The target is the transcriptional repressor MprA from Acholeplasmataceae, possibly a single domain of it: MKKYQNLQTLDINLQKFRKNGAYKRYSKELTDADLNVLFCIKFHDDSREKIKLTDIALRLGLTLPAVTHKVNDLEERGLIIKIASNVDKRIINLEMTTEAHKYVDQVIDKYYSPLIKISNYLGEEDTKALNRIIRKINSLGKLK

The starting binder is a 79-residue minibinder: SDDEDDEDKDFRKKTKLKRKLFRLFKKAVKNGVLSEEDFNKIIYYIYKSGLSVKQLKKLYKKAKKVVDKKIKKRNKKNN

Predicted starting complex, target first:
Amino acid sequence: MKKYQNLQTLDINLQKFRKNGAYKRYSKELTDADLNVLFCIKFHDDSREKIKLTDIALRLGLTLPAVTHKVNDLEERGLIIKIASNVDKRIINLEMTTEAHKYVDQVIDKYYSPLIKISNYLGEEDTKALNRIIRKINSLGKLK
Amino acid sequence: SDDEDDEDKDFRKKTKLKRKLFRLFKKAVKNGVLSEEDFNKIIYYIYKSGLSVKQLKKLYKKAKKVVDKKIKKRNKKNN
């Protein structure tokens, strides 16, 4: 009995969280799928190595074909440039264009505004703990 | 609001024109009138140059005339 009361509490909290607007879609010229790829490029934190398709697929939890399709679309729209690696010409690195940088910089605060509010309220330690807990849950993979 | 931001309109116009240019030069590669290497160089320069809407429009009009003529000439030669 107490086991299910705790599960009900978790379920109710997740339902309230979903309704609180934390994931309200910001969508104007670019979709969330578009922006997720561009943010991977923007936030790539390795000065020695530019981001490539497999890095994006791993980070976003997407298949390589799905990422490839999205990157090709963004390339056609003049938002990404494919650059052959200096180390291995078979490796394709990705950069944002000038227009993509401008647009991303204009929308990033609006896109992250709900999460910025949550992070500021929780403080650094609780935000890190939340990320750790969610990552641990996600390591289970699909539940069905 | 019903009114769009001027920056959003500019972004949309540039994106549309860059897609048209990309597809035009890809067509040129498929029809054998442009090498893949030259395609990559052209796209790189266009995407890095920060061209205005006016400049992209002028570039597209000029490039379309040249590419269409080269494809037409090559198709007749192959007949």

The site centers on target residues 73–81, running from helix through loop into strand. K28, E29, L30 and the stretch from E95 to K110 complete it, mixing charged groups with nonpolar patches. Binder helices 1 and 2 face this surface.

All structures and effects here come from a structural model: plausible predictions, but untested. Each candidate adds binder mutations to the incumbent, the best design so far.

## Positions 22 and 47

Q: Is F22->Y + Y47->F predicted to be better, worse or a tie?

A: Worse. On helix 1, Y22 keeps its packing against target E75 and E76 and adds a hydrogen bond to E75. On helix 2, F47 lacks the hydroxyl and loses hydrogen bonds to their backbone, along with packing on target T97. Binder R19 also loses its salt bridge to target E76. These losses may outweigh the gains.

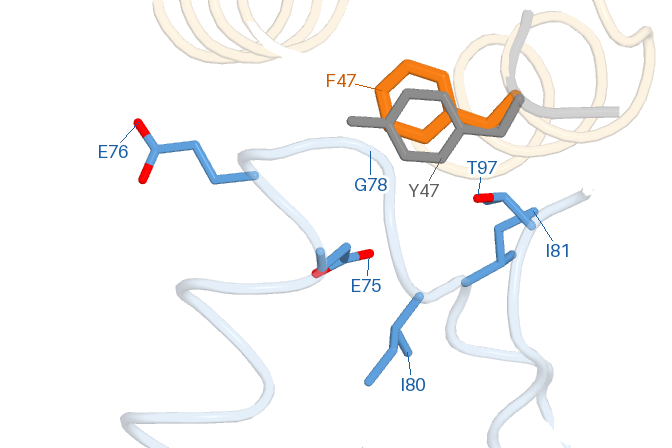
Y47->F beside target E75, E76 and I81, with the old side chain gray, the new one orange and target residues blue. The close-ups each come from a single predicted structure, whose polar contacts are dashed; the text goes by what most predictions agree on, which may be fewer bonds.

## Positions 19 and 22

Q: Does R19->D + F22->L diminish predicted binding?

A: Yes, greatly, and no reliable pose emerges. On helix 1, R19 forms salt bridges with target D73 and E76, which aspartate would probably repel. Leucine also offers less packing surface than F22.

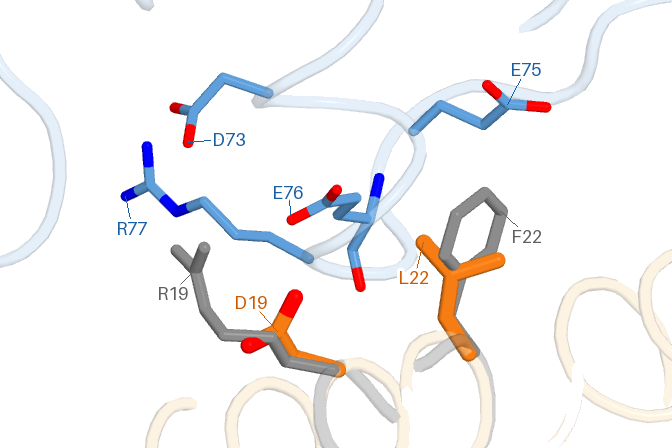
R19->D + F22->L overlaid on the earlier pose, near target D73, E75, E76 and R77.

## Positions 11 and 47

Q: Is F11->Y + Y47->F a stronger or weaker binder in the model?

A: Far weaker, with its placement uncertain. F11, on helix 1, rests against target E29, L30, L79, E99 and Y103. A hydroxyl may suit this partly nonpolar patch poorly, though Y47 loses its own hydroxyl at the same time.

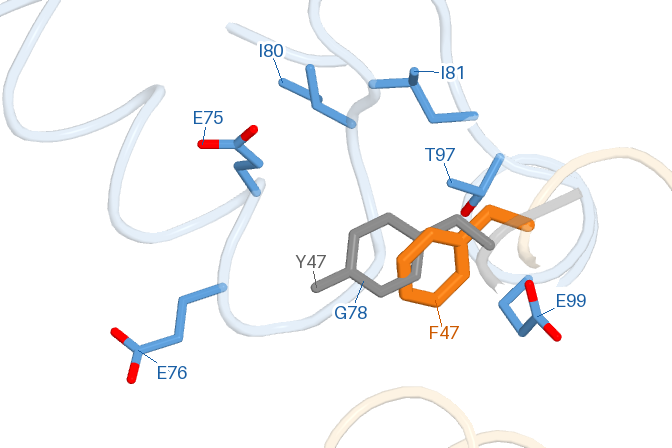
Y47->F near target E75, E76, I81 and T97.

## Positions 18 and 22

Q: Does K18->M + F22->V strengthen predicted binding?

A: No, it gets much weaker, and the model cannot settle on a pose. K18, on helix 1, lies against target G78. Methionine removes its charge, while valine, short and less suited to helices, probably cannot match F22's packing.

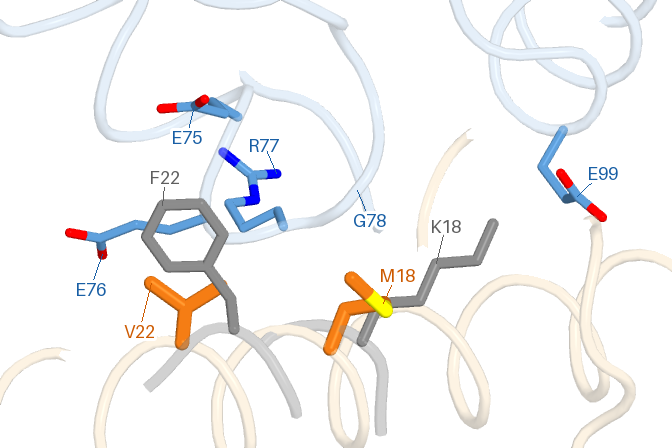
K18->M + F22->V near target E75, E76 and G78.

## Positions 11 and 48

Q: Is F11->M + K48->L a predicted gain, loss or wash?

A: A large loss, without a dependable pose. Methionine replaces F11's flat ring with a flexible chain. On helix 2, leucine might still pack on target I81 but cannot keep K48's salt bridge to target E95.

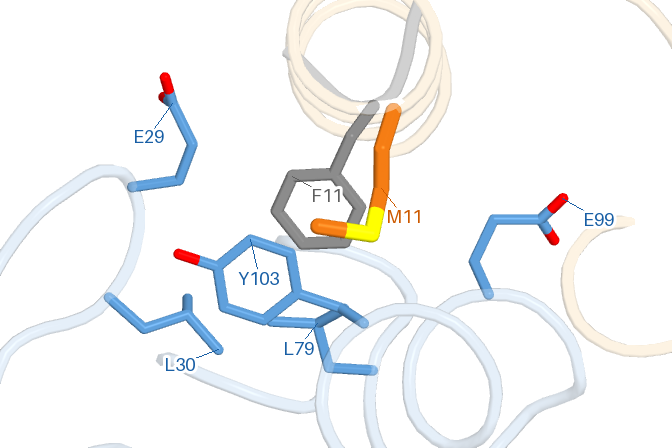
F11->M overlaid on the earlier pose, near target L30, L79 and Y103.

## Positions 18 and 47

Q: Better, worse or tie: how does the model rate K18->H + Y47->R?

A: A tie, so the incumbent stays. H18 still lies against target G78. R47 preserves packing on target G78, I81 and T97 and the hydrogen bond to E75's backbone, but not E76's. A long hydrogen-bond donor can apparently stand in for tyrosine.

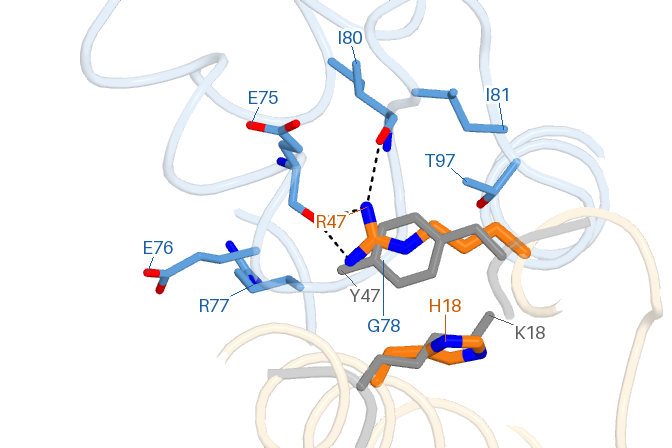
K18->H + Y47->R near target E75, G78, I81 and T97.

## Positions 15 and 47

Q: Is computed binding diminished by T15->E + Y47->Q?

A: Yes, sharply, leaving no trustworthy pose. T15, on helix 1, touches target R77. Glutamate might pair with that arginine, but adds negative charge to an already acidic site, and Q47 gives up the ring. The cause remains unclear.

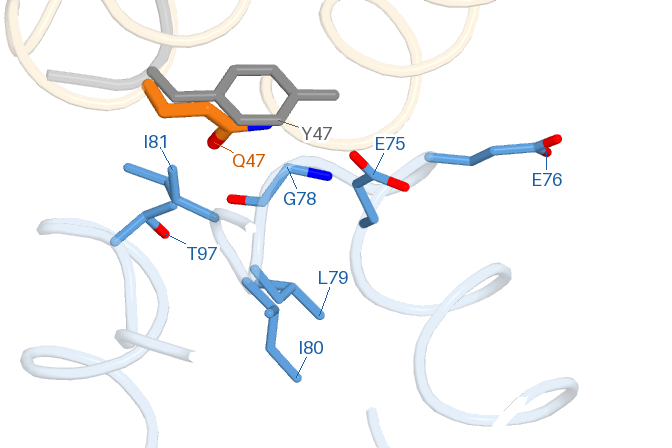
Y47->Q overlaid on the earlier pose, near target E75, E76 and I81.

## Positions 22 and 23

Q: Should we expect stronger or weaker binding from F22->L + R23->F?

A: Much weaker, and the docking is uncertain. Phenylalanine cannot make the salt bridge from R23, on helix 1, to target E76. Moving the ring along by one residue probably serves this acidic surface badly.

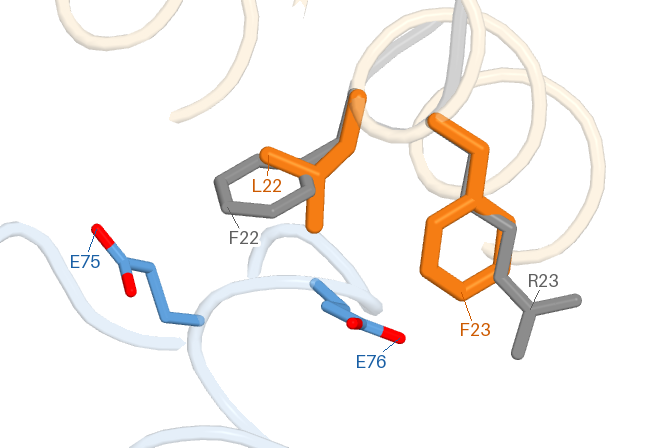
F22->L + R23->F overlaid on the earlier pose, near target E75 and E76.

## Positions 7 and 47

Q: Is E7->R + Y47->L expected to strengthen binding?

A: No, it weakens it greatly, with no convincing pose. E7, early in helix 1, hydrogen-bonds to target Q106, and arginine changes its charge and reach. Leucine cannot supply Y47's side-chain hydrogen bonds. Either could contribute.

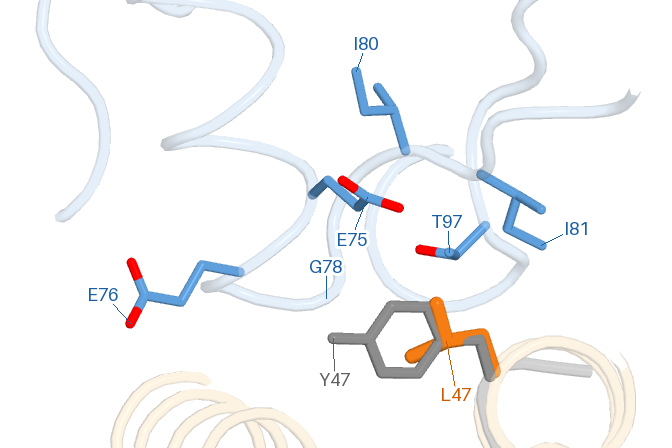
Y47->L near target E75, E76, I81 and T97.

## Positions 11 and 47 again

Q: Gain, loss or wash for F11->W + Y47->F, as modelled?

A: A heavy loss, and the binder finds no clear placement. Tryptophan may crowd the patch around target L30, L79 and Y103, although the missing hydroxyl at 47 again clouds the explanation.

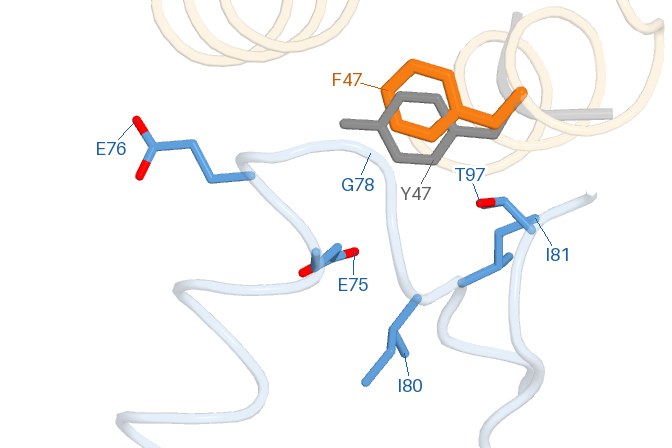
Y47->F beside target E75, E76, G78 and I81.

## Positions 8 and 15

Q: Does D8->Q + T15->Q come out better, worse or tied in the prediction?

A: Better, and it becomes the incumbent. On helix 1, Q8 gives up a salt bridge to target K28 but packs on target E29 without like-charge repulsion. The longer, neutral Q15 hydrogen-bonds to target R77 and reaches L79. Either mutation could account for the gain.

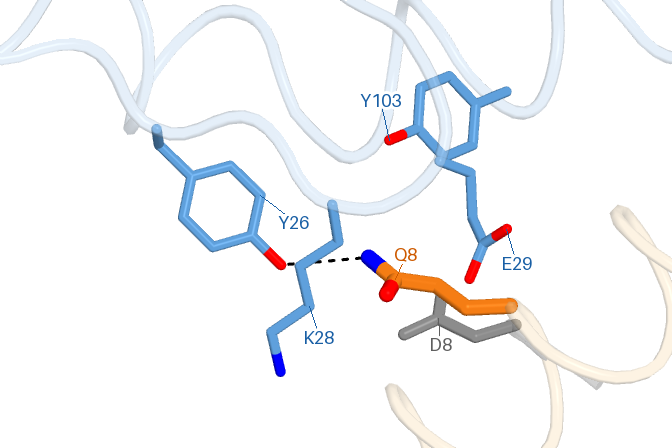
D8->Q near target K28 and E29.

## Positions 7 and 25

Q: Does E7->K + F25->L reduce predicted binding?

A: No, it enhances it, and both mutations carry forward. K7 only grazes target Q106, losing the hydrogen bond, and position 25 on helix 1 has no lasting target contact before or after. Binder Y47 and K48 gain hydrogen bonds with target T98, and K48 with M96's backbone, so the benefit may be indirect.

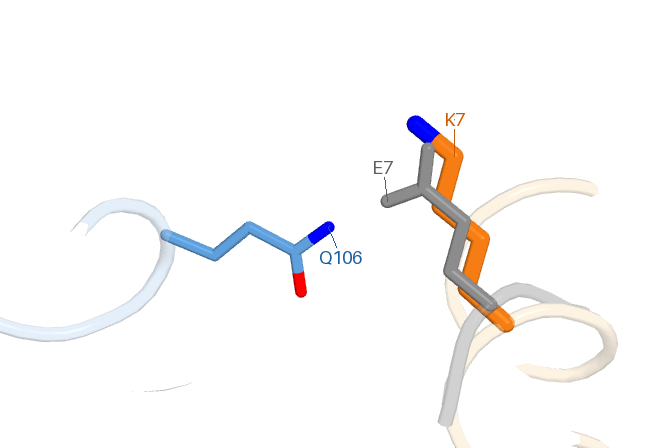
E7->K beside target Q106.

## Positions 11 and 50

Q: Is F11->Y + G50->Q modelled as stronger or weaker than the incumbent?

A: Far weaker, lacking a credible pose. Tyrosine again brings a hydroxyl to F11's patch. G50 sits in a binder loop, just brushing target T98, and glutamine may restrict a turn that glycine allows.

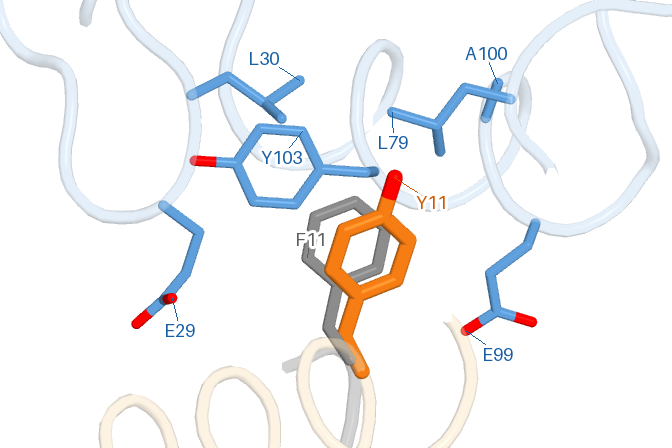
F11->Y overlaid on the earlier pose, near target L30, L79 and Y103.

## Positions 8 and 18

Q: Does Q8->D + K18->H strengthen binding in the model?

A: Yes, and this is the new incumbent. The restored D8 packs on target E29 despite their like charges, and H18 lies against target G78 as lysine did. The contacts do not explain the gain, especially as K18->H earlier tied when paired with Y47->R.

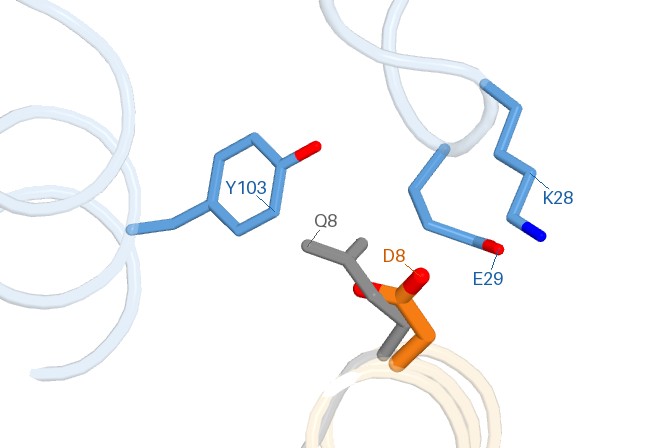
Q8->D near target K28 and E29.

## Positions 11 and 18

Q: Is F11->Y + H18->F computed to be a gain, loss or wash?

A: A loss. F18 spreads across target R77, G78 and E99, but Y11 trades contact with target L30 for E99, and binder D8 leaves target E29. The added hydroxyl may unsettle the nonpolar fit, though F18 could share the blame.

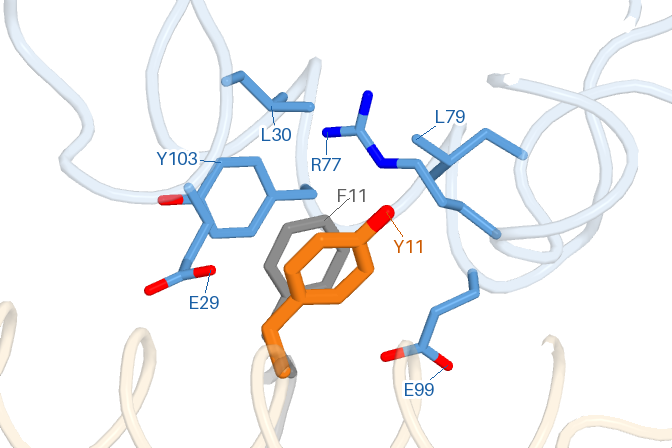
F11->Y near target E29, L30, L79 and Y103.

## Positions 15 and 47 again

Q: Is the forecast for Q15->R + Y47->A better, worse or a tie?

A: A tie, so neither is kept. R15 hydrogen-bonds to target R77's backbone, packs on L79 and forms a salt bridge with E99. A47 loses target E75 and G78 but retains I81, T97 and backbone bonding to T98. Gains at 15 may offset losses at 47.

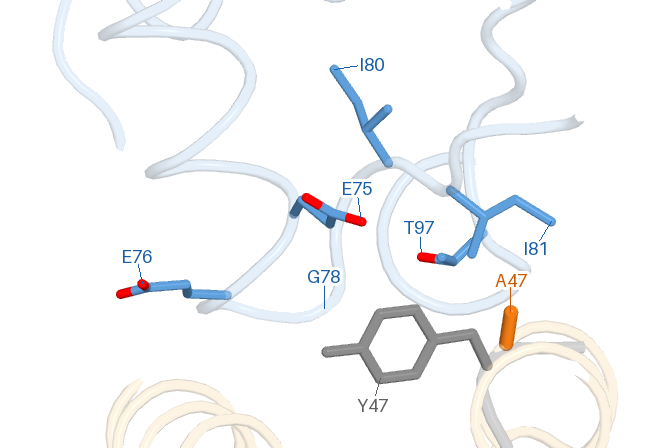
Y47->A near target E75, G78, I81 and T97.

## Positions 21 and 30

Q: Is predicted binding diminished by L21->I + K30->R?

A: No, it is about level, and the incumbent stays. Both mutations are conservative, and neither helix 1 position holds a steady contact with the target before or after.

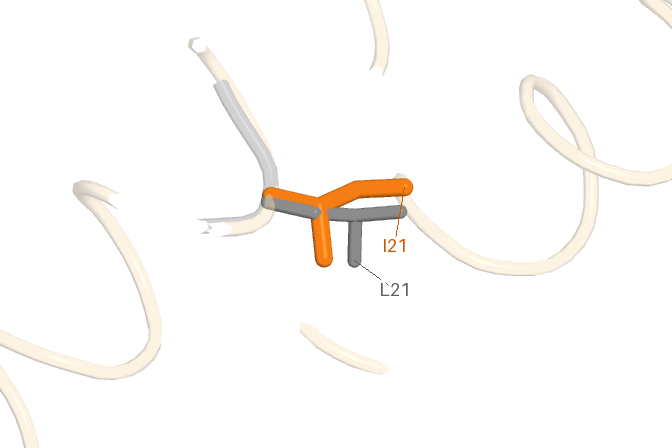
L21->I, with no target residue close enough to be drawn.

## Positions 8 and 14

Q: Is D8->L + K14->R predicted to bind more strongly or more weakly?

A: Neither; it is on par and is not adopted. L8 packs on target K28 and E29 without aspartate's repulsion. On helix 1, R14 preserves lysine's packing and salt bridge with target E99, suggesting that either cation serves.

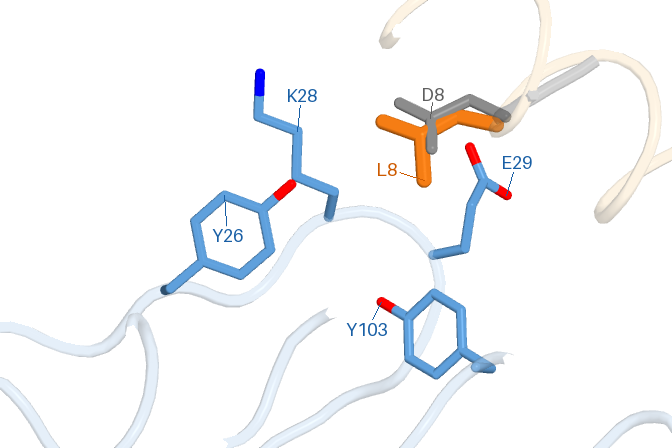
D8->L near target K28 and E29.

## What the target wants

The best design carries E7->K + T15->Q + K18->H + F25->L. It is predicted to bind far better than the start, with a confidently modelled interface: SDDEDDKDKDFRKKQKLHRKLFRLLKKAVKNGVLSEEDFNKIIYYIYKSGLSVKQLKKLYKKAKKVVDKKIKKRNKKNN

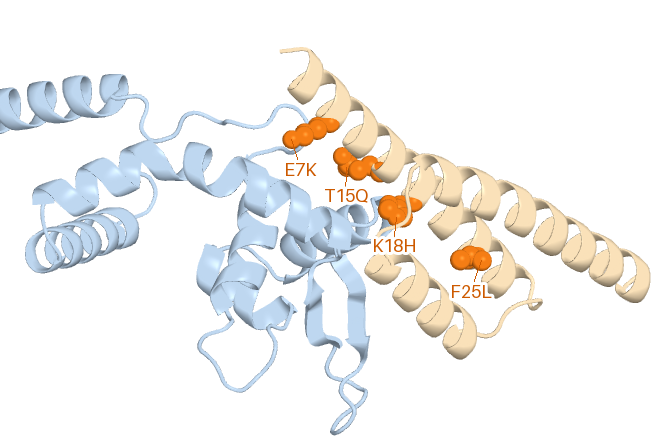
The final complex, with the target pale blue, the binder pale orange and side chains that differ from the start as orange spheres.

Mutations came in pairs, so preferences at single positions are inferences. The predictions favor phenylalanine at binder position 11, against target L30, L79 and Y103, and at 22, against target E75 and E76. Every candidate replacing either does worse.

They also favor positive side chains facing the target's acids: binder R12 at E29, K14 or R14 at E99, R19 at D73 and E76, R23 at E76, and K48 at E95. Binder Q15 suits target R77, and H18 fits over target G78.

On helix 2, binder Y44 covers target I81 and I83, while Y47 combines packing with hydrogen bonds to the target's backbone. Arginine or alanine at 47 can tie alongside another mutation, and position 8 appears tolerant. The predictions argue against shrinking the ring at 22, removing the positive charge at 19, 23 or 48, and placing phenylalanine, leucine or glutamine at 47.